Engineer: The target is a CASTOR ACT domain-containing protein from Gammaproteobacteria: MSKQTLQLHSTEFTIHSLDAVHNWLALEVVGPLGFSLTGIMANISGVLAKANISIFAISTYDTDYVLVKKQAINDAIKSLKKDGYNVIGDSL

The starting antibody Fv is: VH: QVQLVQSGAEVKKPGESVKVSCKASGYNFRYYYIHWVRQAPGQGLEWMGWIFAYDDDTQYNEKFKGRVTITADKSTSTAYMELSSLRSEDTAVYYCARMTPRIHYWGQGTTVTVSS VL: DIQMTQSPSSLSASVGDRVTITCKASQNVDDALAWYQQKPGKAPKLLISSASYLRSGVPSRFSGSGSGTDFTLTISSLQPEDFATYFCQQLYSYPLTFGQGTKVEIK

Structure prediction before any mutation:
């Protein structure tokens, strides 16, 4: 059985702290439902960590995103697909 | 913003079919799941199934035993639910909903009345 | 199928009261639990997702807690506009299932 479907958003994000880190792309878990979101987010983080891909996770009231640097996105998608995730989006 | 607008109320006789539409706007229709849920008078909510317009994949509640068919038209961003062989107990308000783990958007509902 | 059992089935309370509604799942659903408010003639409105995450635009007097099988929706200070039916939904396993609802009446 396939794991969850992740939507790659085409919008680029900038993360601000003391300085700006540009060019992040967002992955969102869109479904199907029937799993714990906490468990899915932990697994995604683990898959990308094993692939040595830096992430930034944002959880808000309305959505959860896993941010990946634009230059690493193709490798991230490849790693997630190998682990059974379906990754979709306009830029694919 | 995200909107789901459903077709108008229907009155049907037992044995007929009904097809309810759900037009989506404010997001990319093909990248999100659309669920169908119904609510009979004085009853709770009952999940009927979903469609993923990206690949037309579906899942149905076995309770309906092949009476329900869910489809999507990507060119009009519209999902459809067809319920066949209607019975009086199918009288309900039918909702479409866009659901992710975090946020759900619901259509306004479509009343279907099945009476002889 | 996972059965969701709410209690109480109805209650009456005064403006300003703390209201507690419970939802019990027949099996573990982790945190995959939503709470809805529904007023007559309207679609359900999502209040809380993932058991405890308050949705944008929902007043802070609403809160959710619990995991596994036992869940609680709390309204800390009931307001006149909170007259509605409330229900939970598990999103852990298909078919997705809902509680039977709790009708809240304001005196």
């Amino acid at each position: 059985m396939s794991k969850q479907t992740l939507q790659l958003h085409s919008t680029e994000f900038t993360i601000h702290s003391l300085d700006a880190v540009h060019n992040w792309l967002a992955l969102e878990v869109v479904g199907p439902l029937g799993f714990s979101l906490t468990g899915i987010m932990a697994n995604i983080s683990g898959v990308l960590a094993k692939a040595n891909i830096s992430i930034f996770a944002i959880s808000t009231y309305d959505t959860d995103y896993v941010l990946v640097k634009k230059q690493a996105i193709n490798d991230a998608i490849k790693s997630l697909k190998k682990d059974g995730y379906n990754v979709i989006g306009d830029s694919l | 913003q995200v909107q789901l607008v459903q077709s108008g109320a229907e009155v049907k006789k037992p044995g007929e079919s009904v097809k309810v539409s759900c037009k989506a706007s404010g997001y990319n229709f093909r990248y999100y799941y659309i669920h169908w849920v119904r609510q009979a008078p004085g009853q709770g909510l009952e999940w009927m199934g979903w469609i993923f317009a990206y690949d037309d994949d579906t899942q149905y509640n076995e309770k309906f035993k092949g009476r329900v068919t869910i489809t999507a038209d990507k060119s009009t961003s519209t999902a459809y639910m067809e319920l066949s062989s209607l019975r009086s107990e199918d009288t309900a308000v039918y909702y479409c909903a866009r659901m992710t783990p975090r946020i759900h958007y619901w259509g306004q509902g479509t009343t279907v009345t099945v009476s002889s | 199928d996972i059965q969701m059992t709410q209690s109480p089935s109805s209650l009456s309370a005064s403006v300003g009261d703390r209201v507690t509604i419970t939802c019990k799942a027949s099996q573990n659903v982790d945190d995959a639990l939503a709470w809805y408010q529904q007023k007559p003639g309207k679609a359900p409105k999502l209040l809380i997702s993932s058991a405890s995450y308050l949705r944008s635009g929902v007043p802070s007097r609403f809160s959710g807690s619990g995991s596994g099988t036992d869940f609680t929706l709390t309204i800390s200070s009931l307001q006149p506009e909170d007259f509605a039916t409330y229900f939970c939904q598990q999103l852990y396993s298909y078919p997705l299932t809902f509680g039977q609802g709790t009708k809240v009446e304001i005196k």

Where do they meet?

Analyst: The site spans a largely nonpolar stretch from V29 to I40, a loop from S59 to D64 with two aspartates, and a strand surface around T5, Q7 and I88. Binder residues carry HC or LC for heavy or light chain, numbered sequentially along each; unlabelled residues are the target's. All structures and binding outcomes here are computed, not measured.

Engineer: With the starting design as the template, characterise the effect of HC I103D on binding.

Analyst: HC I103, in CDR-H3, packs against D62. Predicted binding is essentially unaltered, so the template stays. The aspartate still touches D62, suggesting that this position tolerates a charge, even beside an acid.

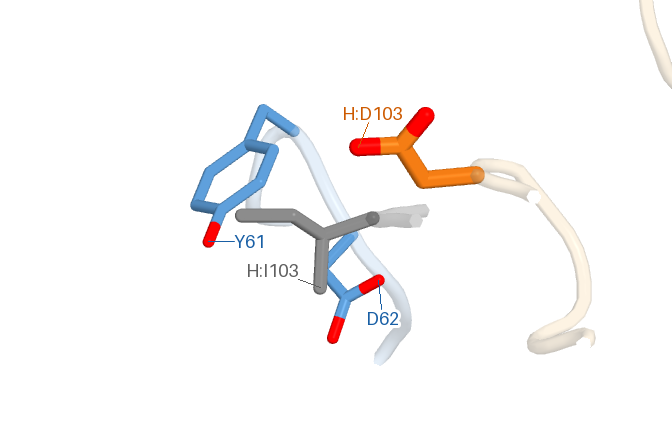
HC I103D beside target Y61 and D62, with the old side chain gray, the new one orange and target residues blue. Only one of the repeated predictions is pictured each time, with dashes for its possible hydrogen bonds; the text follows the consensus of the predictions, so the two can differ.

Engineer: Is HC Y33H/R102G with LC L54D a gain-of-affinity mutant?

Analyst: HC Y33 hydrogen-bonds to T5 and covers V30, G31 and P32. HC R102 hydrogen-bonds to S59 and forms a salt bridge with D64, while LC L54 grazes Y61. No, predicted affinity falls, and the mutant has no reliable docking. Glycine cannot replace arginine's polar contacts, but any of the three substitutions could contribute.

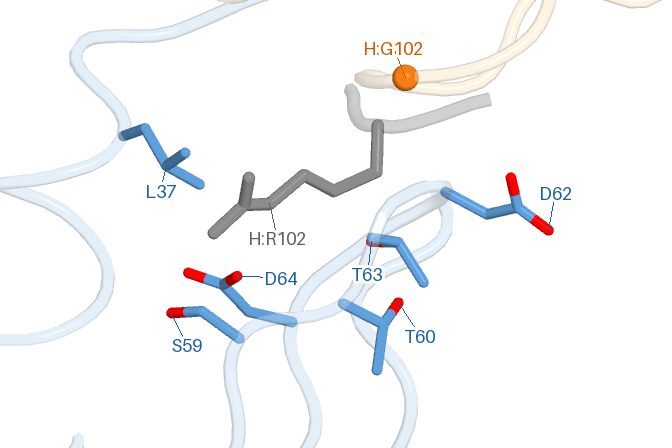
HC R102G with target L37, S59, T60 and D62 to D64.

Engineer: Can you tell me whether HC F52W damages the interface?

Analyst: HC F52, in CDR-H2, rests on T5 and I88. Yes, predicted binding suffers badly, and the model cannot place the antibody with confidence. The larger indole probably lacks room against these strands.

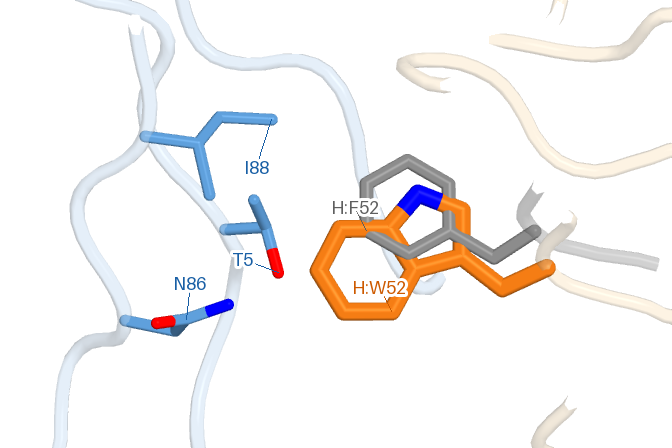
HC F52W with target T5, N86 and I88.

Engineer: What is the effect of HC Y33L with LC D30L?

Analyst: HC Y33 links T5 to the V30–P32 stretch, and LC D30 lies against S36. Predicted binding drops sharply, with no dependable pose. Leucine offers neither tyrosine's flat ring nor its hydroxyl, though the light-chain change may also matter.

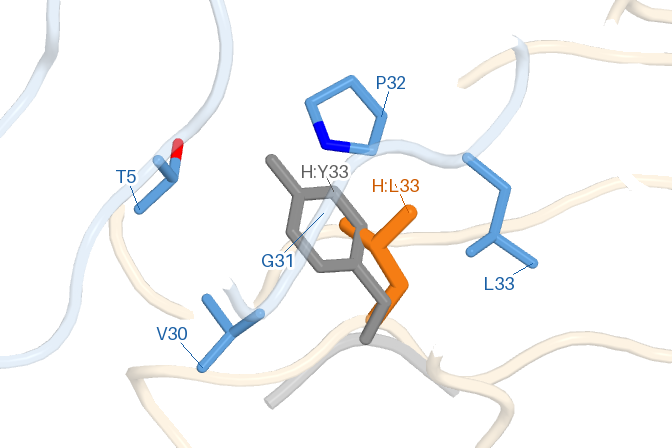
HC Y33L, overlaid on the template's pose, with target T5 and V30 to L33.

Engineer: Does LC D31L raise affinity?

Analyst: LC D31, in CDR-L1, hydrogen-bonds to S36 and T38. No, it reduces predicted affinity. Leucine makes no lasting target contact, so it appears to give up those bonds without packing in return.

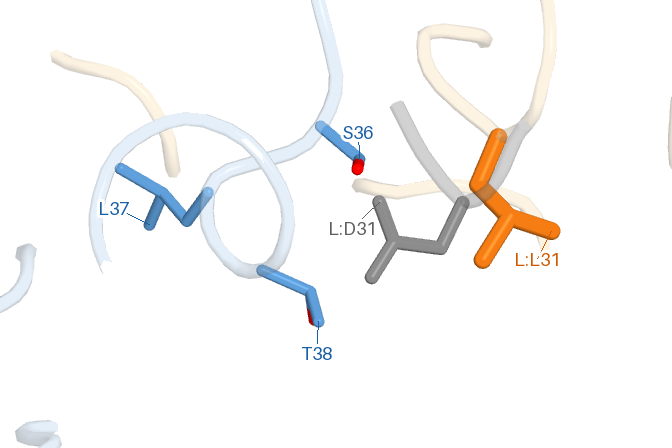
LC D31L with target S36, L37 and T38.

Engineer: Does HC Y33D harm the interface?

Analyst: This changes only the CDR-H1 tyrosine that bonds to T5 and covers V30 to P32. Yes, binding likely suffers greatly, and no convincing complex emerges. A short, charged side chain presumably cannot cover that nonpolar surface and also reach T5.

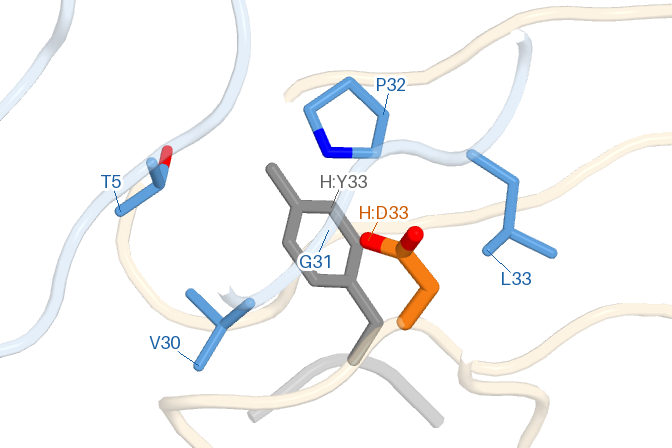
HC Y33D with target T5 and V30 to L33.

Engineer: Characterise the effect of HC Y31E/Y32L.

Analyst: HC Y31 lies across Q7, I88 and G89 and hydrogen-bonds to D90. HC Y32 bonds to Q7 and E28 and touches V30. Predicted binding suffers, and the docking becomes uncertain. Glutamate may repel D90, and leucine cannot make the side-chain hydrogen bonds, but these effects are not separated.

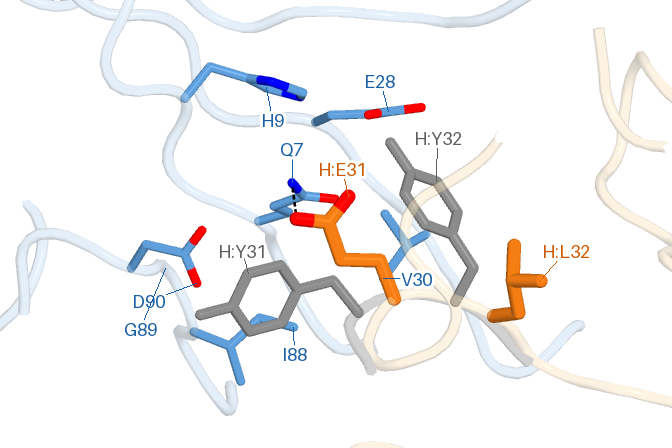
HC Y31E/Y32L with target residues including Q7, E28, V30, I88 and D90.

Engineer: Is HC N28R/Y33R/I103H a gain-of-affinity mutant?

Analyst: HC N28 only brushes D90, HC Y33 covers V30 to P32, and HC I103 meets D62. No, predicted affinity falls steeply, leaving no trustworthy pose. Losing HC Y33 is a plausible cause, given the earlier mutants there, though it is not isolated here.

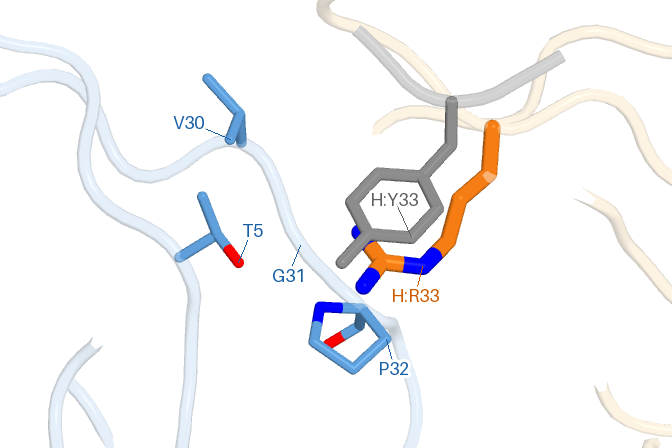
HC Y33R with target T5, V30, G31 and P32.

Engineer: Would HC Y31N/I103Y damage the interface?

Analyst: HC Y31 spans Q7 and I88 to D90, and HC I103 touches D62. No, binding likely holds, and the template is unchanged. HC N31 loses D90 but hydrogen-bonds to Q7 and still meets I88, while HC Y103 keeps the D62 contact. Both positions seem to allow some variety.

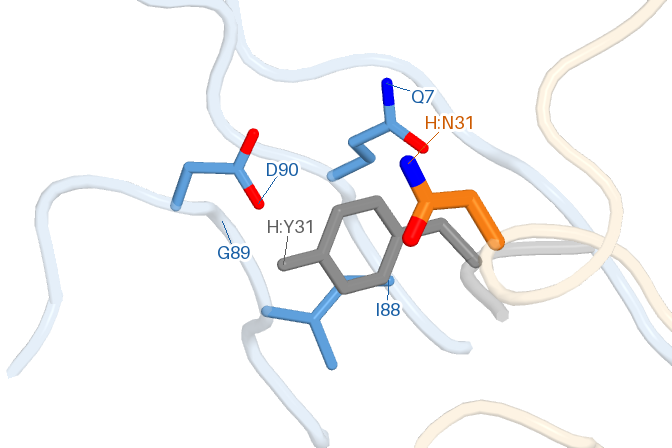
HC Y31N with target Q7, I88, G89 and D90.

Engineer: How does HC Y54F/P101D affect binding?

Analyst: HC Y54 leans on I88, and HC P101 sits against V29, L33 and L37. Predicted binding is much weaker, with no settled placement. A carboxylate among those hydrophobic residues is probably costly, although the lost hydroxyl may contribute.

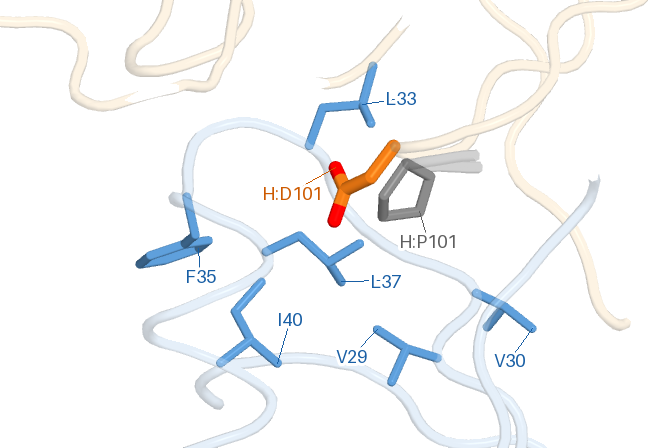
HC P101D with target residues including V29, L33, L37 and I40.

Engineer: Is LC Y94F a gain-of-affinity substitution?

Analyst: LC Y94, in CDR-L3, touches L33 and hydrogen-bonds to its backbone. Yes, predicted affinity improves, and this mutant becomes the template. Phenylalanine gives up the bond and packs against P32 and L33. A plain ring may suit this nonpolar spot, though the contacts alone do not fully explain the gain.

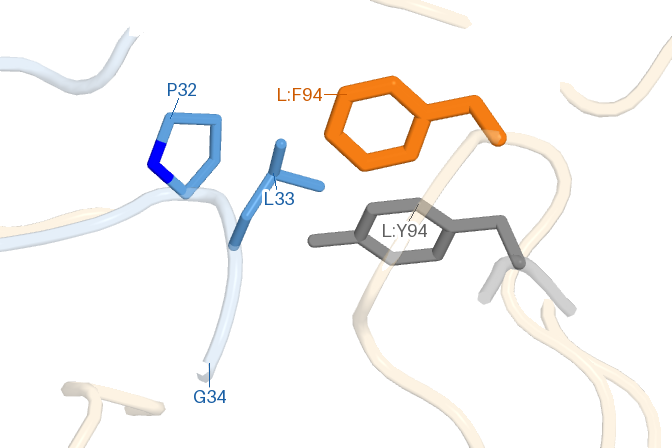
LC Y94F with target P32, L33 and G34.

Engineer: Does HC F52Y with LC D31S damage this template's interface?

Analyst: HC F52 rests on T5 and I88, while LC D31 now touches F35 and bonds to S36. Yes, predicted binding suffers heavily. HC Y52 keeps both contacts, but LC S31 scarcely reaches S36. The lost hydrogen bonds, a crowded hydroxyl, or both could be responsible.

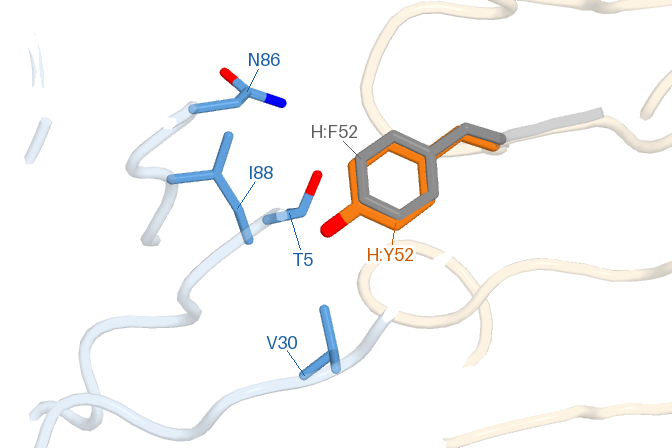
HC F52Y with target T5, V30, N86 and I88.

Engineer: Characterise the effect of HC Y31F/F52L with LC A32W.

Analyst: HC Y31 bonds to D90, HC F52 meets T5 and I88, and LC A32 lies against G34 and F35. Predicted binding weakens. HC F31 keeps its packing without the hydrogen bonds, and HC L52 makes only glancing contact. LC W32 reaches M1, L33, S36 and I40, but the backbone bond from LC L91 to G34 disappears. The added bulk may disturb that close fit.

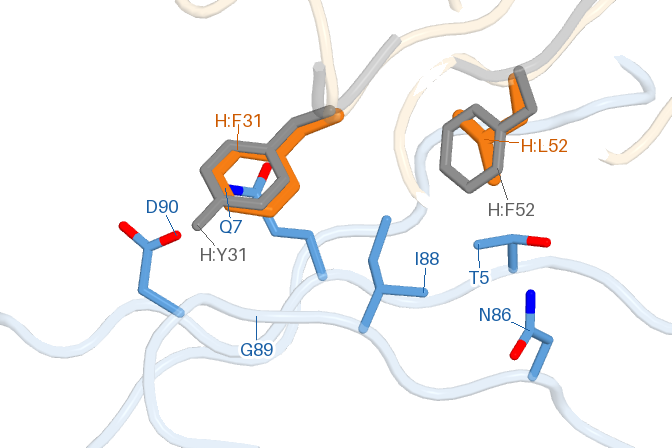
HC Y31F/F52L with target residues including T5, Q7, I88 and D90.

Engineer: Does HC F52L/T100M/I103D increase affinity?

Analyst: HC F52 packs on T5 and I88, HC T100 just grazes V30, and HC I103 meets D62. Yes, predicted affinity improves, and all three substitutions enter the template. HC L52 keeps I88, HC M100 reaches V30, D62 and T63, and HC D103 touches Y61 and D62. Methionine may fill space that threonine leaves empty, but it is never tested alone.

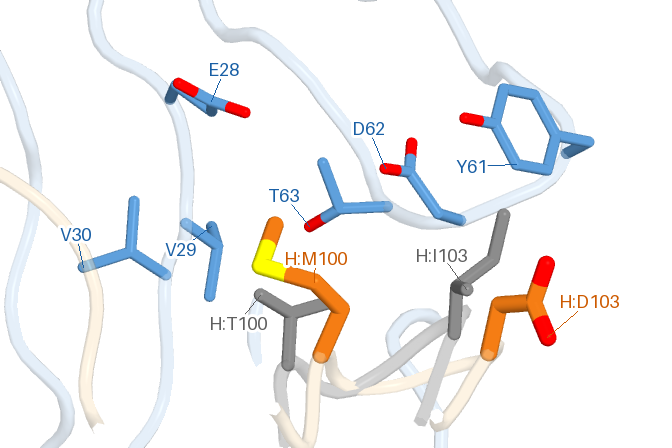
HC T100M/I103D with target E28 to V30 and Y61 to T63.

Engineer: Can you tell me whether HC M100R/D103K with LC F94Y harms the interface?

Analyst: HC M100 spans V30, D62 and T63, HC D103 meets Y61 and D62, and LC F94 covers P32 and L33. Yes, binding likely suffers severely. HC R100 forms salt bridges with E28 and D62 but loses V30, HC K103 keeps the same neighbours, and LC Y94 regains its backbone bond. The new polar contacts may not repay the cost of shedding water, and the mutant also undoes the favorable LC Y94F.

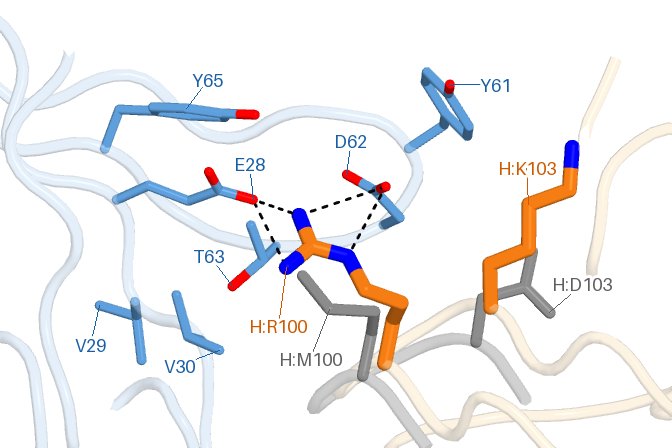
HC M100R/D103K with target residues including E28, V30, Y61 and D62.

Engineer: What does HC P101Y with LC Y53R do to binding?

Analyst: HC P101 now touches L37 and T63, and LC Y53 skims T60 and Y61. Predicted binding improves, and both substitutions join the template. HC Y101 packs against V29, L33, L37 and I40 and hydrogen-bonds to the backbones of L33, G34 and D62. LC R53 lies on Y61 and bonds to its backbone. Tyrosine seems to fill the hydrophobic patch while satisfying its polar rim, but either change could supply the gain.

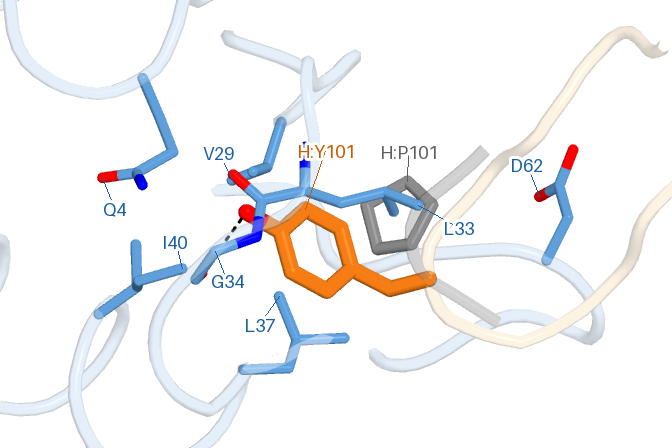
HC P101Y with target residues including V29, L33, G34, L37, I40 and D62.

Engineer: Is HC Y31K with LC L96G a gain-of-affinity mutant?

Analyst: HC Y31 covers Q7, I88 and G89 and bonds to D90, while LC L96 lightly touches L33. No, predicted affinity drops greatly. HC K31 bonds to Q7 and forms a salt bridge with D90, whereas LC G96 loses target contact. HC H35 also loses a bond to P32. Glycine may remove support near L33, though lysine could share the blame.

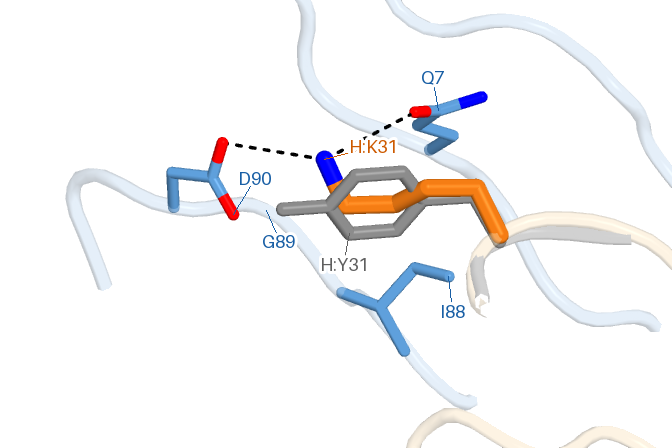
HC Y31K with target Q7, I88, G89 and D90.

Engineer: Does HC Y32F/Y105N damage the interface?

Analyst: HC Y32 bonds to Q7 and E28 and packs on E28 and V30, while HC Y105 brushes Y61. Yes, predicted binding suffers markedly. HC F32 keeps the packing but neither hydrogen bond, and HC N105 makes no steady contact. The hydroxyl probably matters, although the second substitution might also unsettle CDR-H3.

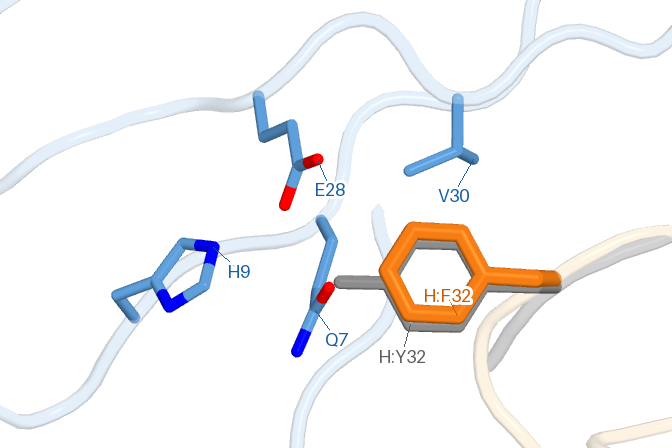
HC Y32F with target Q7, H9, E28 and V30.

Engineer: Which design comes out best overall?

Analyst: The template carrying HC F52L/T100M/P101Y/I103D and LC Y53R/Y94F has a confidently modelled interface and far better predicted binding than the start: VH: QVQLVQSGAEVKKPGESVKVSCKASGYNFRYYYIHWVRQAPGQGLEWMGWILAYDDDTQYNEKFKGRVTITADKSTSTAYMELSSLRSEDTAVYYCARMMYRDHYWGQGTTVTVSS VL: DIQMTQSPSSLSASVGDRVTITCKASQNVDDALAWYQQKPGKAPKLLISSASRLRSGVPSRFSGSGSGTDFTLTISSLQPEDFATYFCQQLYSFPLTFGQGTKVEIK

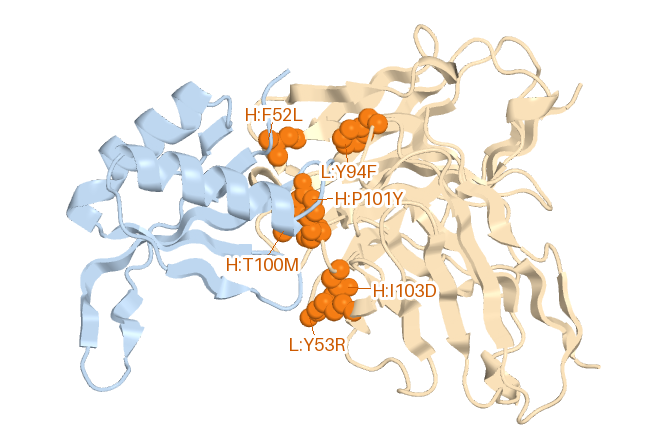
The final complex, with the target pale blue, the binder pale orange and side chains that differ from the start as orange spheres.

Engineer: What does this target want from a binder?

Analyst: The predictions favor nonpolar coverage of V29 to L33, L37 and I40, supplied by HC Y33, HC M100, HC Y101 and LC F94. Around that, they favor well-placed polar groups: HC Y32 at Q7 and E28, HC R102 at S59 and D64, LC R53 at Y61, and a light-chain aspartate at S36. HC positions 31 and 103 allow some variety, and phenylalanine or leucine can serve at HC position 52.

They disfavor replacing HC Y33, enlarging HC position 52, and putting charge against the hydrophobic patch, though several of these lessons rest on combined substitutions. Extra salt bridges are no guarantee, since both mutants that place a new base against E28, D62 or D90 and form such bridges have much weaker predicted binding.